Nanobody substitutions against a DUF86 domain-containing protein

The nanobody covers a surface of the DUF86 domain-containing protein formed by two loops and their adjoining helices, where aromatic and aliphatic side chains lie beside charged ones. All structures and outcomes here are computed from a model's assessment of the interface, and none is measured.

Target sequence: MDTTESILTSVKKLLGIDESYTHFDADLIMHINSVFSILGQMGVGPKKGFAISGADEKWSDFLEDDPGRLALVKSYMHLKVRLLFDLPTASSAVDAMNRQISEFEWRLFVAADNAAREGESQNG

Starting nanobody: QVQLVESGGGLAKPGGSLRLSCVATGTISYIRLMGWYRQAPGKDRELVAEITRGGIAYYADSVKGRFTISRDDAKNAVYLQMSDLKSEDTAVYYCNIQIRLSEDNLGDTEDYWGQGTRVTVSS

This is the structural model for those sequences.
């Protein structure tokens, strides 16, 4: 039984898009994969890189057993993709979203660096 | 209290072009999605094209490469540039907008429809 939430479906849910509404799936996948590329450059996720092709890929396929980092990844993904779909009308709100994106990028970089240090220093 | 006014329909020859326009007026805080549907006689209404606020466009397979959707948020307007028209494009074309009702729940939206503009493609 699959208990792990679909990446594509979860992004659509956060955007307020019904699971059955597939008209933007191709564009969403392209942009989601662009975000995964950025995450890879920051050291988050598989070293080989990560991409989705549909609704079958799960968050656990990207980053297992790290609910704190995964929560940051989901929030970052939501902000990046929302700018394409549901952009606020006020420029100050757009500026706030861009600042939060930058903060999440920093936090994700720090979290990836801390995880690498903890893996190196753990000996028993 | 939202009104949609379509224009630009009419008679065209096969291979010709038309540009449909739709302007939304009234109490409008935020339009998330704008689009065009069409209904030919005796058929169900079908989506032709739609475009997000960020500029992502979807097109039905039957119109890809021939139609282009665009939006102008300063005017609350959406446009459909129709090129290489075919007889099967004959239909009443309806403007649709989706207004976001809540900043906290992005799925909380309301749809509005225009009354339609007729496009006829015949020799």
């Amino acid at each position: 039984m699959d208990t792990t939430e679909s990446i594509l479906t979860s992004v659509k849910k956060l955007l307020g898009i019904d699971e059955s509404y597939t008209h933007f799936d191709a564009d969403l996948i392209m942009h989601i994969n662009s975000v995964f590329s950025i995450l890879g450059q920051m050291g988050v996720g598989p070293k080989k890189g990560f991409a989705i092709s549909g609704a079958d890929e799960k968050w656990s396929d990207f980053l297992e057993d790290d609910p704190g980092r995964l929560a940051l990844v989901k929030s970052y993904m939501h902000l990046k993709v929302r700018l394409l779909f549901d952009l606020p009308t006020a420029s100050s709100a757009v500026d706030a979203m861009n600042r939060q994106i930058s903060e999440f990028e920093w936090r994700l970089f720090v979290a990836a660096d801390n995880a690498a240090r903890e893996g190196e220093s753990q000996n028993g | 209290q939202v009104q949609l006014v379509e224009s630009g329909g009419g008679l065209a020859k096969p291979g010709g072009s038309l540009r449909l326009s739709c302007v939304a007026t009234g109490t409008i805080s935020y339009i998330r999605l704008m689009g065009w549907y069409r209904q030919a006689p005796g058929k169900d209404r079908e989506l032709v094209a739609e475009i997000t606020r960020g500029g992502i466009a979807y097109y039905a397979d039957s119109v890809k490469g021939r139609f282009t959707i665009s939006r102008d948020d300063a005017k609350n307007a959406v446009y459909l540039q129709m090129s290489d028209l075919k007889s099967e494009d004959t239909a009443v074309y309806y403007c649709n907008i989706q207004i976001r009702l809540s900043e906290d729940n992005l799925g909380d939206t309301e749809d509005y429809w225009g009354q339609g503009t007729r496009v006829t493609v015949s020799s």

Numbering is sequential along each chain and follows no antibody scheme. Each design is made from the best one so far, the incumbent, and compared with it.

1. R53Y and R100H replace two binder arginines: Arg53 in CDR2 hydrogen-bonds to the backbone of target Leu87, and Arg100 in CDR3 forms a salt bridge with target Asp86, close to target Arg82. The design scores far below the starting nanobody. The model cannot place it reliably, perhaps because neither ring reproduces arginine's reach and charge.

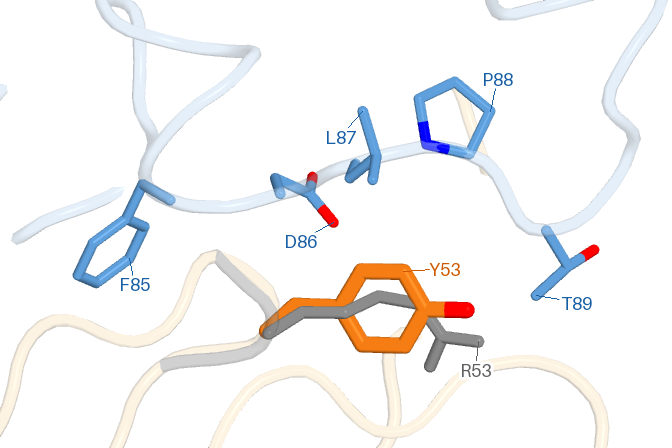
R53Y laid onto the earlier design's pose near target Phe85 through Thr89, with the old side chain gray, the new one orange and target residues blue. These views use one predicted model apiece and draw its polar contacts as dashes; the discussion ignores those that don't recur across predictions.

2. L33F alters a CDR1 leucine that rests against target Phe24. The modelled interface improves, and this design becomes the incumbent. Phe33 reaches target Ile17, Tyr21, Phe24 and Phe85, although binder Glu50 stops packing against Tyr21. The larger ring probably fills this mostly aromatic hollow more completely.

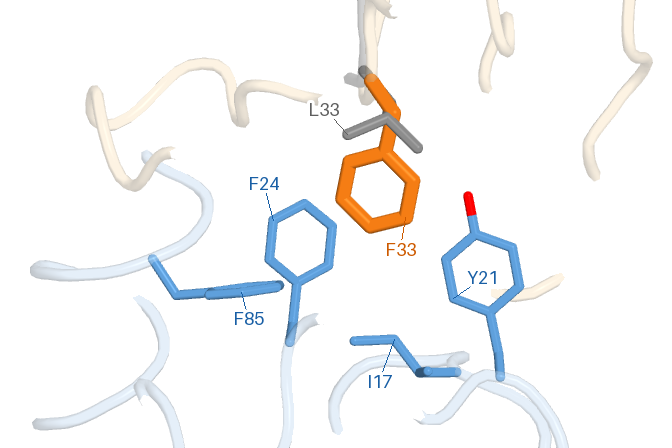
L33F among target Ile17, Tyr21, Phe24 and Phe85.

3. F33L and R100S replace the ring in that hollow and the arginine paired with target Asp86. The result is a far poorer predicted binder, with no dependable placement. Only Ser100 distinguishes it from the starting nanobody, which the model can place, suggesting that the arginine's salt bridge matters.

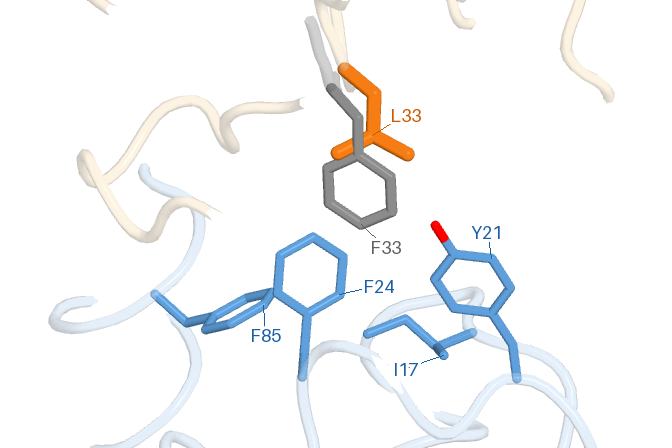
F33L among target Ile17, Tyr21, Phe24 and Phe85.

4. F33I and E50D change the same ring and the CDR2 glutamate that hydrogen-bonds to target Tyr21 and His23. Together they are predicted to destabilize the complex greatly. No clear binding mode emerges. Isoleucine may underfill the hollow and aspartate may fall short of its partners, but their effects cannot be separated.

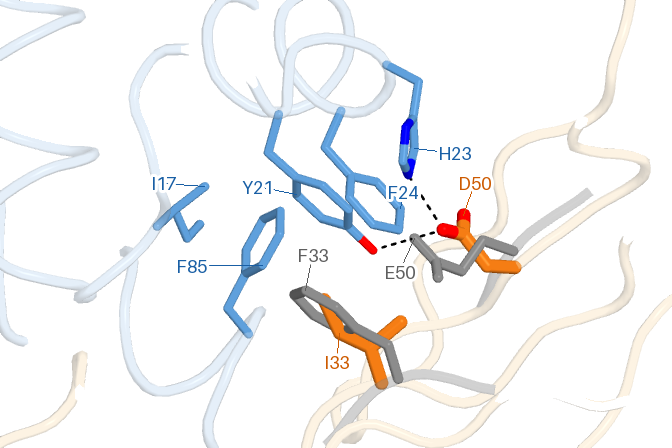
E50D and F33I with target Ile17, Tyr21, His23, Phe24 and Phe85.

5. Y58N and R100Y exchange a CDR2 tyrosine lying against target His23 and Phe24, and the arginine bridging to target Asp86. This design scores far below the incumbent. Its position on the target is uncertain; lost packing surface, lost charge or both could be responsible.

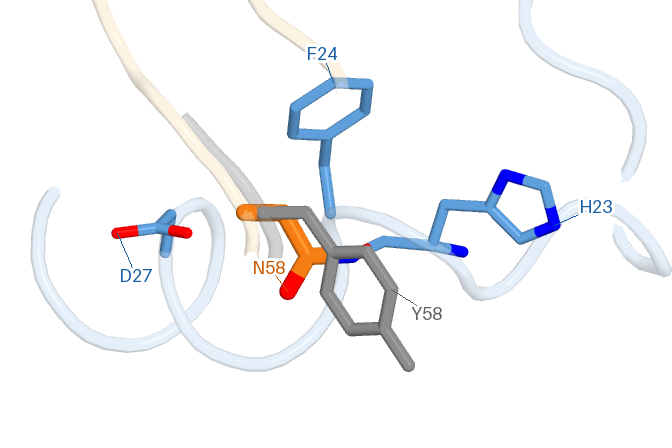
Y58N beside target His23, Phe24 and Asp27.

6. I56V shortens a CDR2 side chain that touches target Phe24, Asp27 and Phe85. Predicted binding is essentially unchanged, and the incumbent stays. Valine keeps the first two contacts and trades Phe85 for target Leu84, apparently an even exchange of hydrophobic packing.

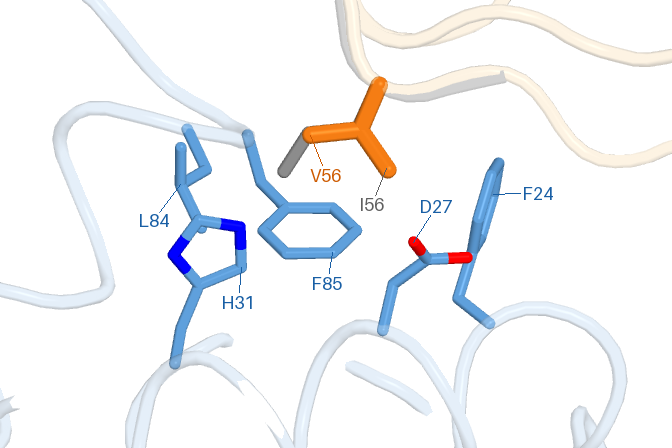
I56V with target Phe24, Asp27, His31, Leu84 and Phe85.

7. I56V and Y58M combine that shortening with replacement of the tyrosine against target His23 and Phe24. This is a better predicted binder, and both substitutions carry forward. Met58 keeps both partners, Val56 touches only target Asp27, and binder Phe33 loses target Phe85. Since valine alone is neutral, methionine appears to make the difference in its company, perhaps by fitting the rings more flexibly.

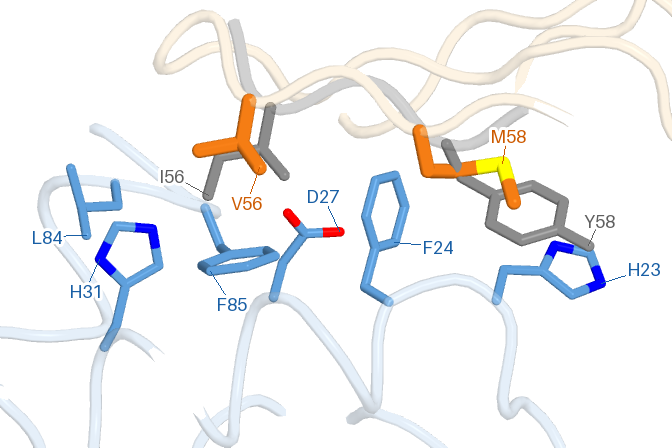
I56V and Y58M with target His23, Phe24, Asp27, His31, Leu84 and Phe85.

8. Y30N replaces a CDR1 tyrosine that hydrogen-bonds to the target's Asp86 and Leu87 backbone and leans on its Thr89. The design scores level with the incumbent and is not kept. Asn30 retains only the Thr89 contact. Gains elsewhere may compensate: binder Phe33 regains target Phe85, binder Thr52 bonds to that residue's backbone, and binder Arg53 meets Thr89.

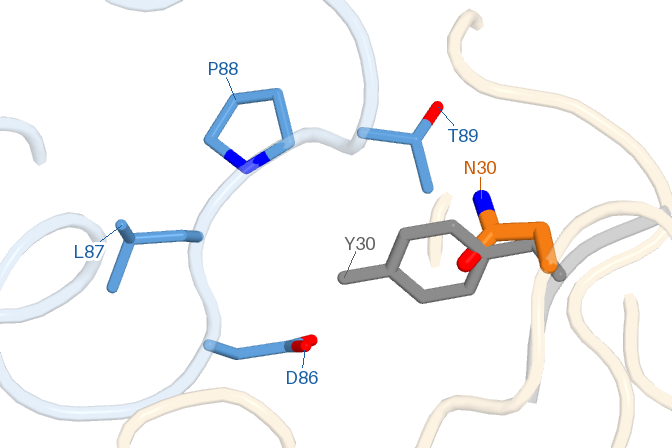
Y30N beside target Asp86, Leu87, Pro88 and Thr89.

9. S29F and Y30N pair that same tyrosine replacement with a change at the neighbouring serine, which has no persistent target contact. The modelled interface improves, and both substitutions join the incumbent. Asn30 hydrogen-bonds to target Thr89, binder Phe33 and Thr52 engage target Phe85, and binder Arg53 meets target Asp86, while binder Arg32 loses its bond to the backbone of target Leu15. Comparison with design 8 points to Phe29, yet it makes no lasting contact either, so any effect is presumably indirect, perhaps through CDR1 shape.

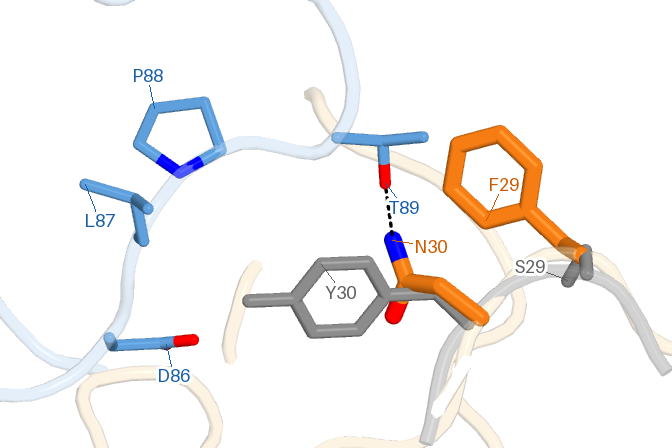
Y30N and S29F with target Asp86, Leu87, Pro88 and Thr89.

10. F33W and M58L alter the ring in the aromatic hollow and the methionine against target His23 and Phe24. The modelled interface deteriorates sharply. Trp33 keeps the hollow's contacts and hydrogen-bonds to target Tyr21, while binder Gln98 loses its bond to that tyrosine. Leu58 loses His23, and binder Val56 loses target Phe85. Crowding by tryptophan or leucine's shorter reach may outweigh new bonds from binder Arg32.

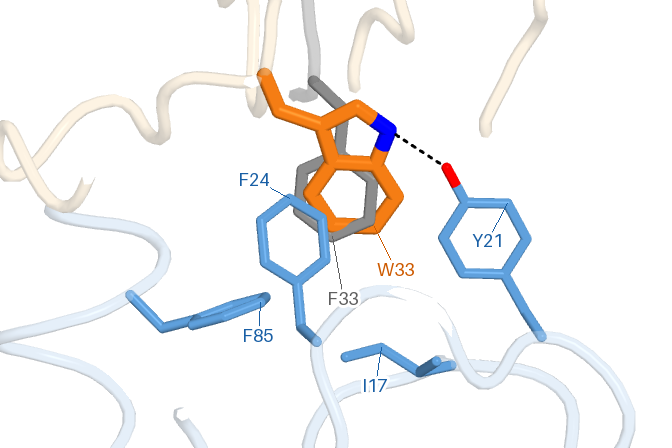
F33W among target Ile17, Tyr21, Phe24 and Phe85.

11. V56I restores isoleucine where valine now touches target Phe24, Asp27 and Phe85. The reversal is expected to hurt binding, so valine stays. Ile56 loses Phe24, and the links from binder Asn30 to target Thr89 and binder Arg53 to target Asp86 disappear. The two side chains are equivalent in design 6, so the preference probably depends on intervening substitutions, possibly nearby Met58.

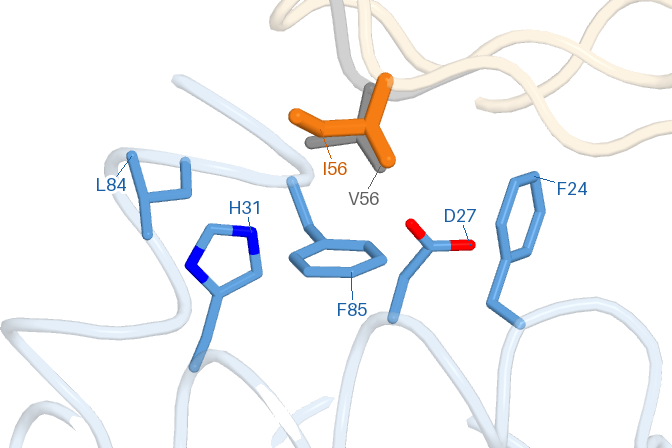
V56I with target Phe24, Asp27, His31, Leu84 and Phe85.

12. I51T puts a polar side chain at a CDR2 position that only grazes target Phe24. The prediction hardly moves, and Ile51 is retained. Threonine is just as marginal a contact, which suggests that this side chain contributes little directly to the interface.

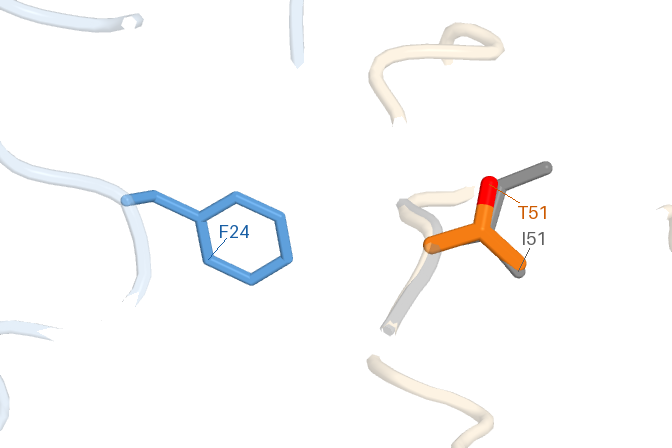
I51T near target Phe24.

13. T52Y enlarges a CDR2 threonine that sits against target Phe24 and Phe85 and bonds to the latter's backbone. The substitution is predicted to destabilize the complex severely. Tyr52 adds contacts with target Ile17 and Asp86, including a hydrogen bond to the aspartate, but forfeits the backbone bond. Binder Phe33 loses Ile17 and Phe24, suggesting that the two binder rings compete for space.

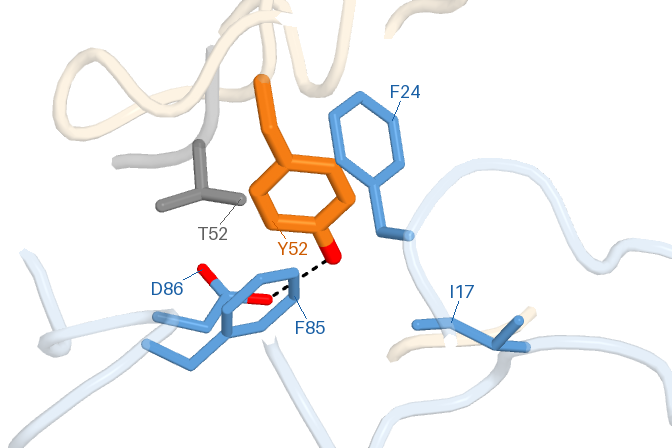
T52Y with target Ile17, Phe24, Phe85 and Asp86.

14. F33V and V56H change the ring in the hollow and the valine against target Phe24, Asp27 and Phe85. A much poorer predicted binder results, and its contacts cannot be assigned reliably. Val33 may leave a cavity, while histidine may be too bulky or polar for position 56.

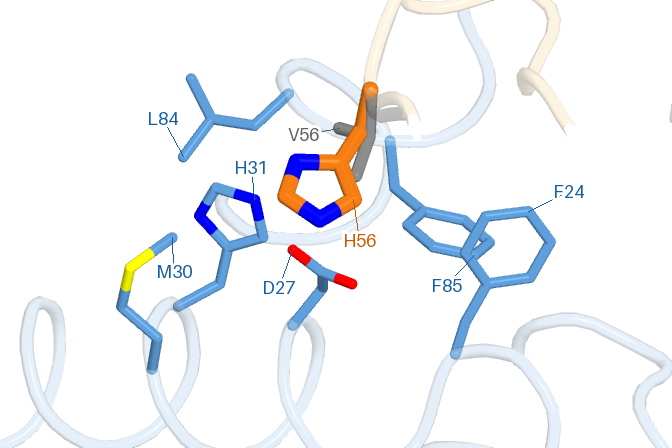
V56H laid onto the earlier design's pose, with target Phe24, Asp27, Met30, His31, Leu84 and Phe85.

15. I51V and E103W replace the isoleucine skimming target Phe24 and a CDR3 glutamate that forms a salt bridge with target Arg82. The design falls far below the incumbent. Val51 remains peripheral, and Trp103 finds no stable partner. Binder Thr52 and Gly54 lose their bonds to the backbone of target Phe85, with Thr52 shifting to target Leu84. Losing the charge pair is a plausible cause, though neither substitution is tested alone.

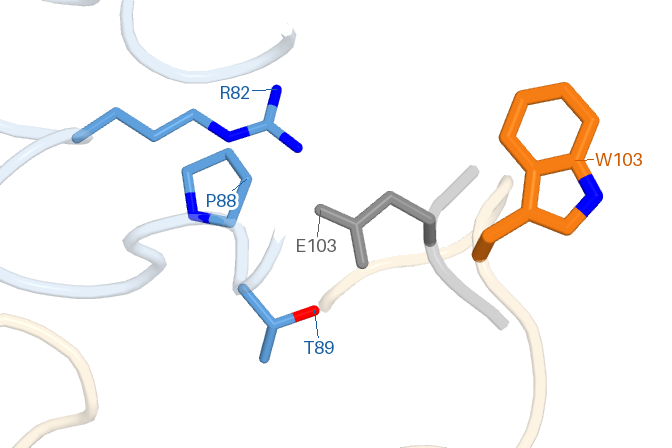
E103W with target Arg82, Pro88 and Thr89.

16. R32E and R100I exchange a CDR1 arginine bonded to the backbone of target Gly16 and the arginine paired with target Asp86. The combination is expected to hurt binding badly, and the model finds no convincing arrangement. Removing two positive charges and adding a negative one probably suits the surroundings of Asp86 poorly.

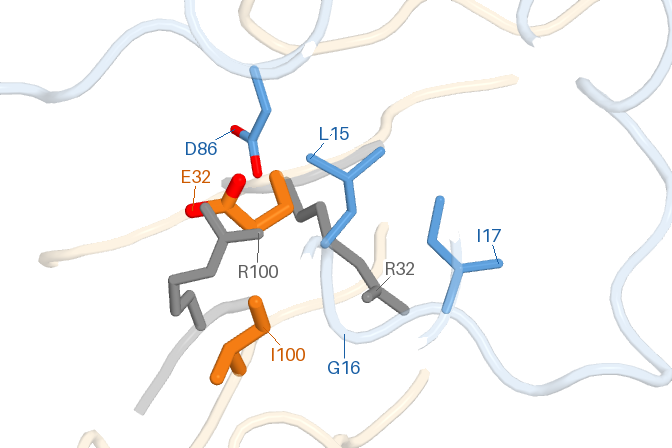
R32E and R100I laid onto the earlier design's pose, with target Leu15, Gly16, Ile17 and Asp86.

17. R32L and L106W alter that CDR1 arginine and a CDR3 leucine nestled against target Leu15 and Arg82. This design scores far below the incumbent, with its binding geometry unresolved. A leucine side chain cannot donate the hydrogen bond to target Gly16, and tryptophan may be too large; either could explain the result.

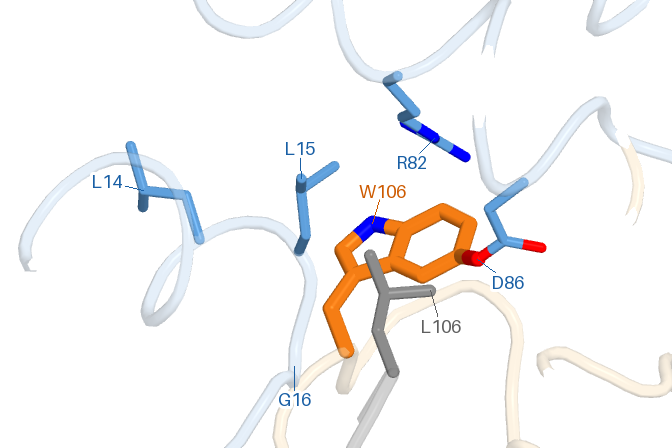
L106W with target Leu14, Leu15, Gly16, Arg82 and Asp86.

18. R32H and E50A replace the arginine at target Gly16 and the glutamate bonded to target Tyr21 and His23. The pair makes a far poorer predicted binder, which the model cannot position with confidence. Alanine lacks the carboxylate and histidine lacks arginine's reach, so two polar anchors may be lost together.

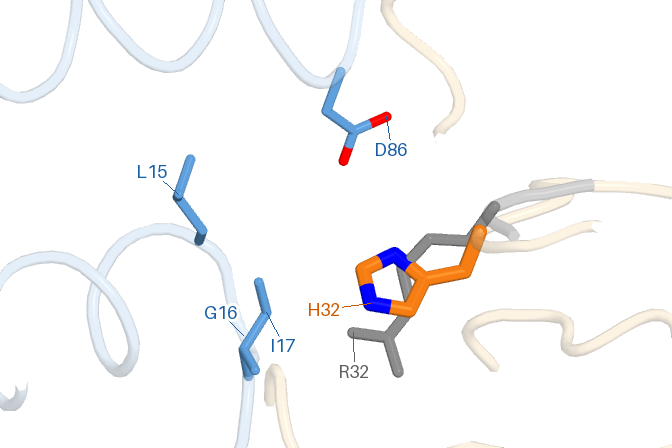
R32H laid onto the earlier design's pose, with target Leu15, Gly16, Ile17 and Asp86.

The best design overall is design 9, carrying S29F, Y30N, L33F, I56V and Y58M. It scores far above the starting nanobody, and its predicted interface is moderately confident.

Final nanobody: QVQLVESGGGLAKPGGSLRLSCVATGTIFNIRFMGWYRQAPGKDRELVAEITRGGVAMYADSVKGRFTISRDDAKNAVYLQMSDLKSEDTAVYYCNIQIRLSEDNLGDTEDYWGQGTRVTVSS

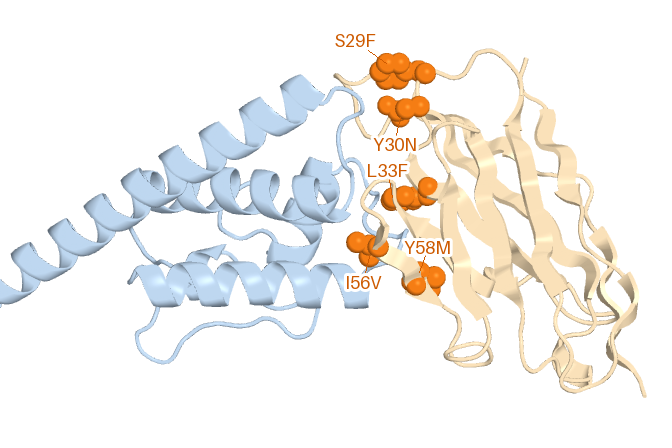
The final complex, with the target pale blue, the binder pale orange and side chains that differ from the start as orange spheres.

The predictions favor a binder that fills the hollow between target Ile17, Tyr21, Phe24 and Phe85 with phenylalanine at position 33. Around it they favor a small threonine at 52, which joins Gly54 in bonding to the target backbone, and compact Val56 with flexible Met58 around target Phe24. Binder Phe29 with Asn30 is also favored, for reasons the contacts leave unclear.

The favored polar contacts link binder Arg100 to target Asp86, binder Glu103 to target Arg82, binder Glu50 to target Tyr21 and His23, and binder Arg32 to the backbone of target Gly16. Binder Leu106 adds packing against target Leu15. Of these, Arg100 has the most direct support; the others change only in paired substitutions. The predictions argue against removing or shortening these charged side chains and against a bulky ring at 52. Less certainly, they disfavor aliphatic residues or tryptophan in place of Phe33.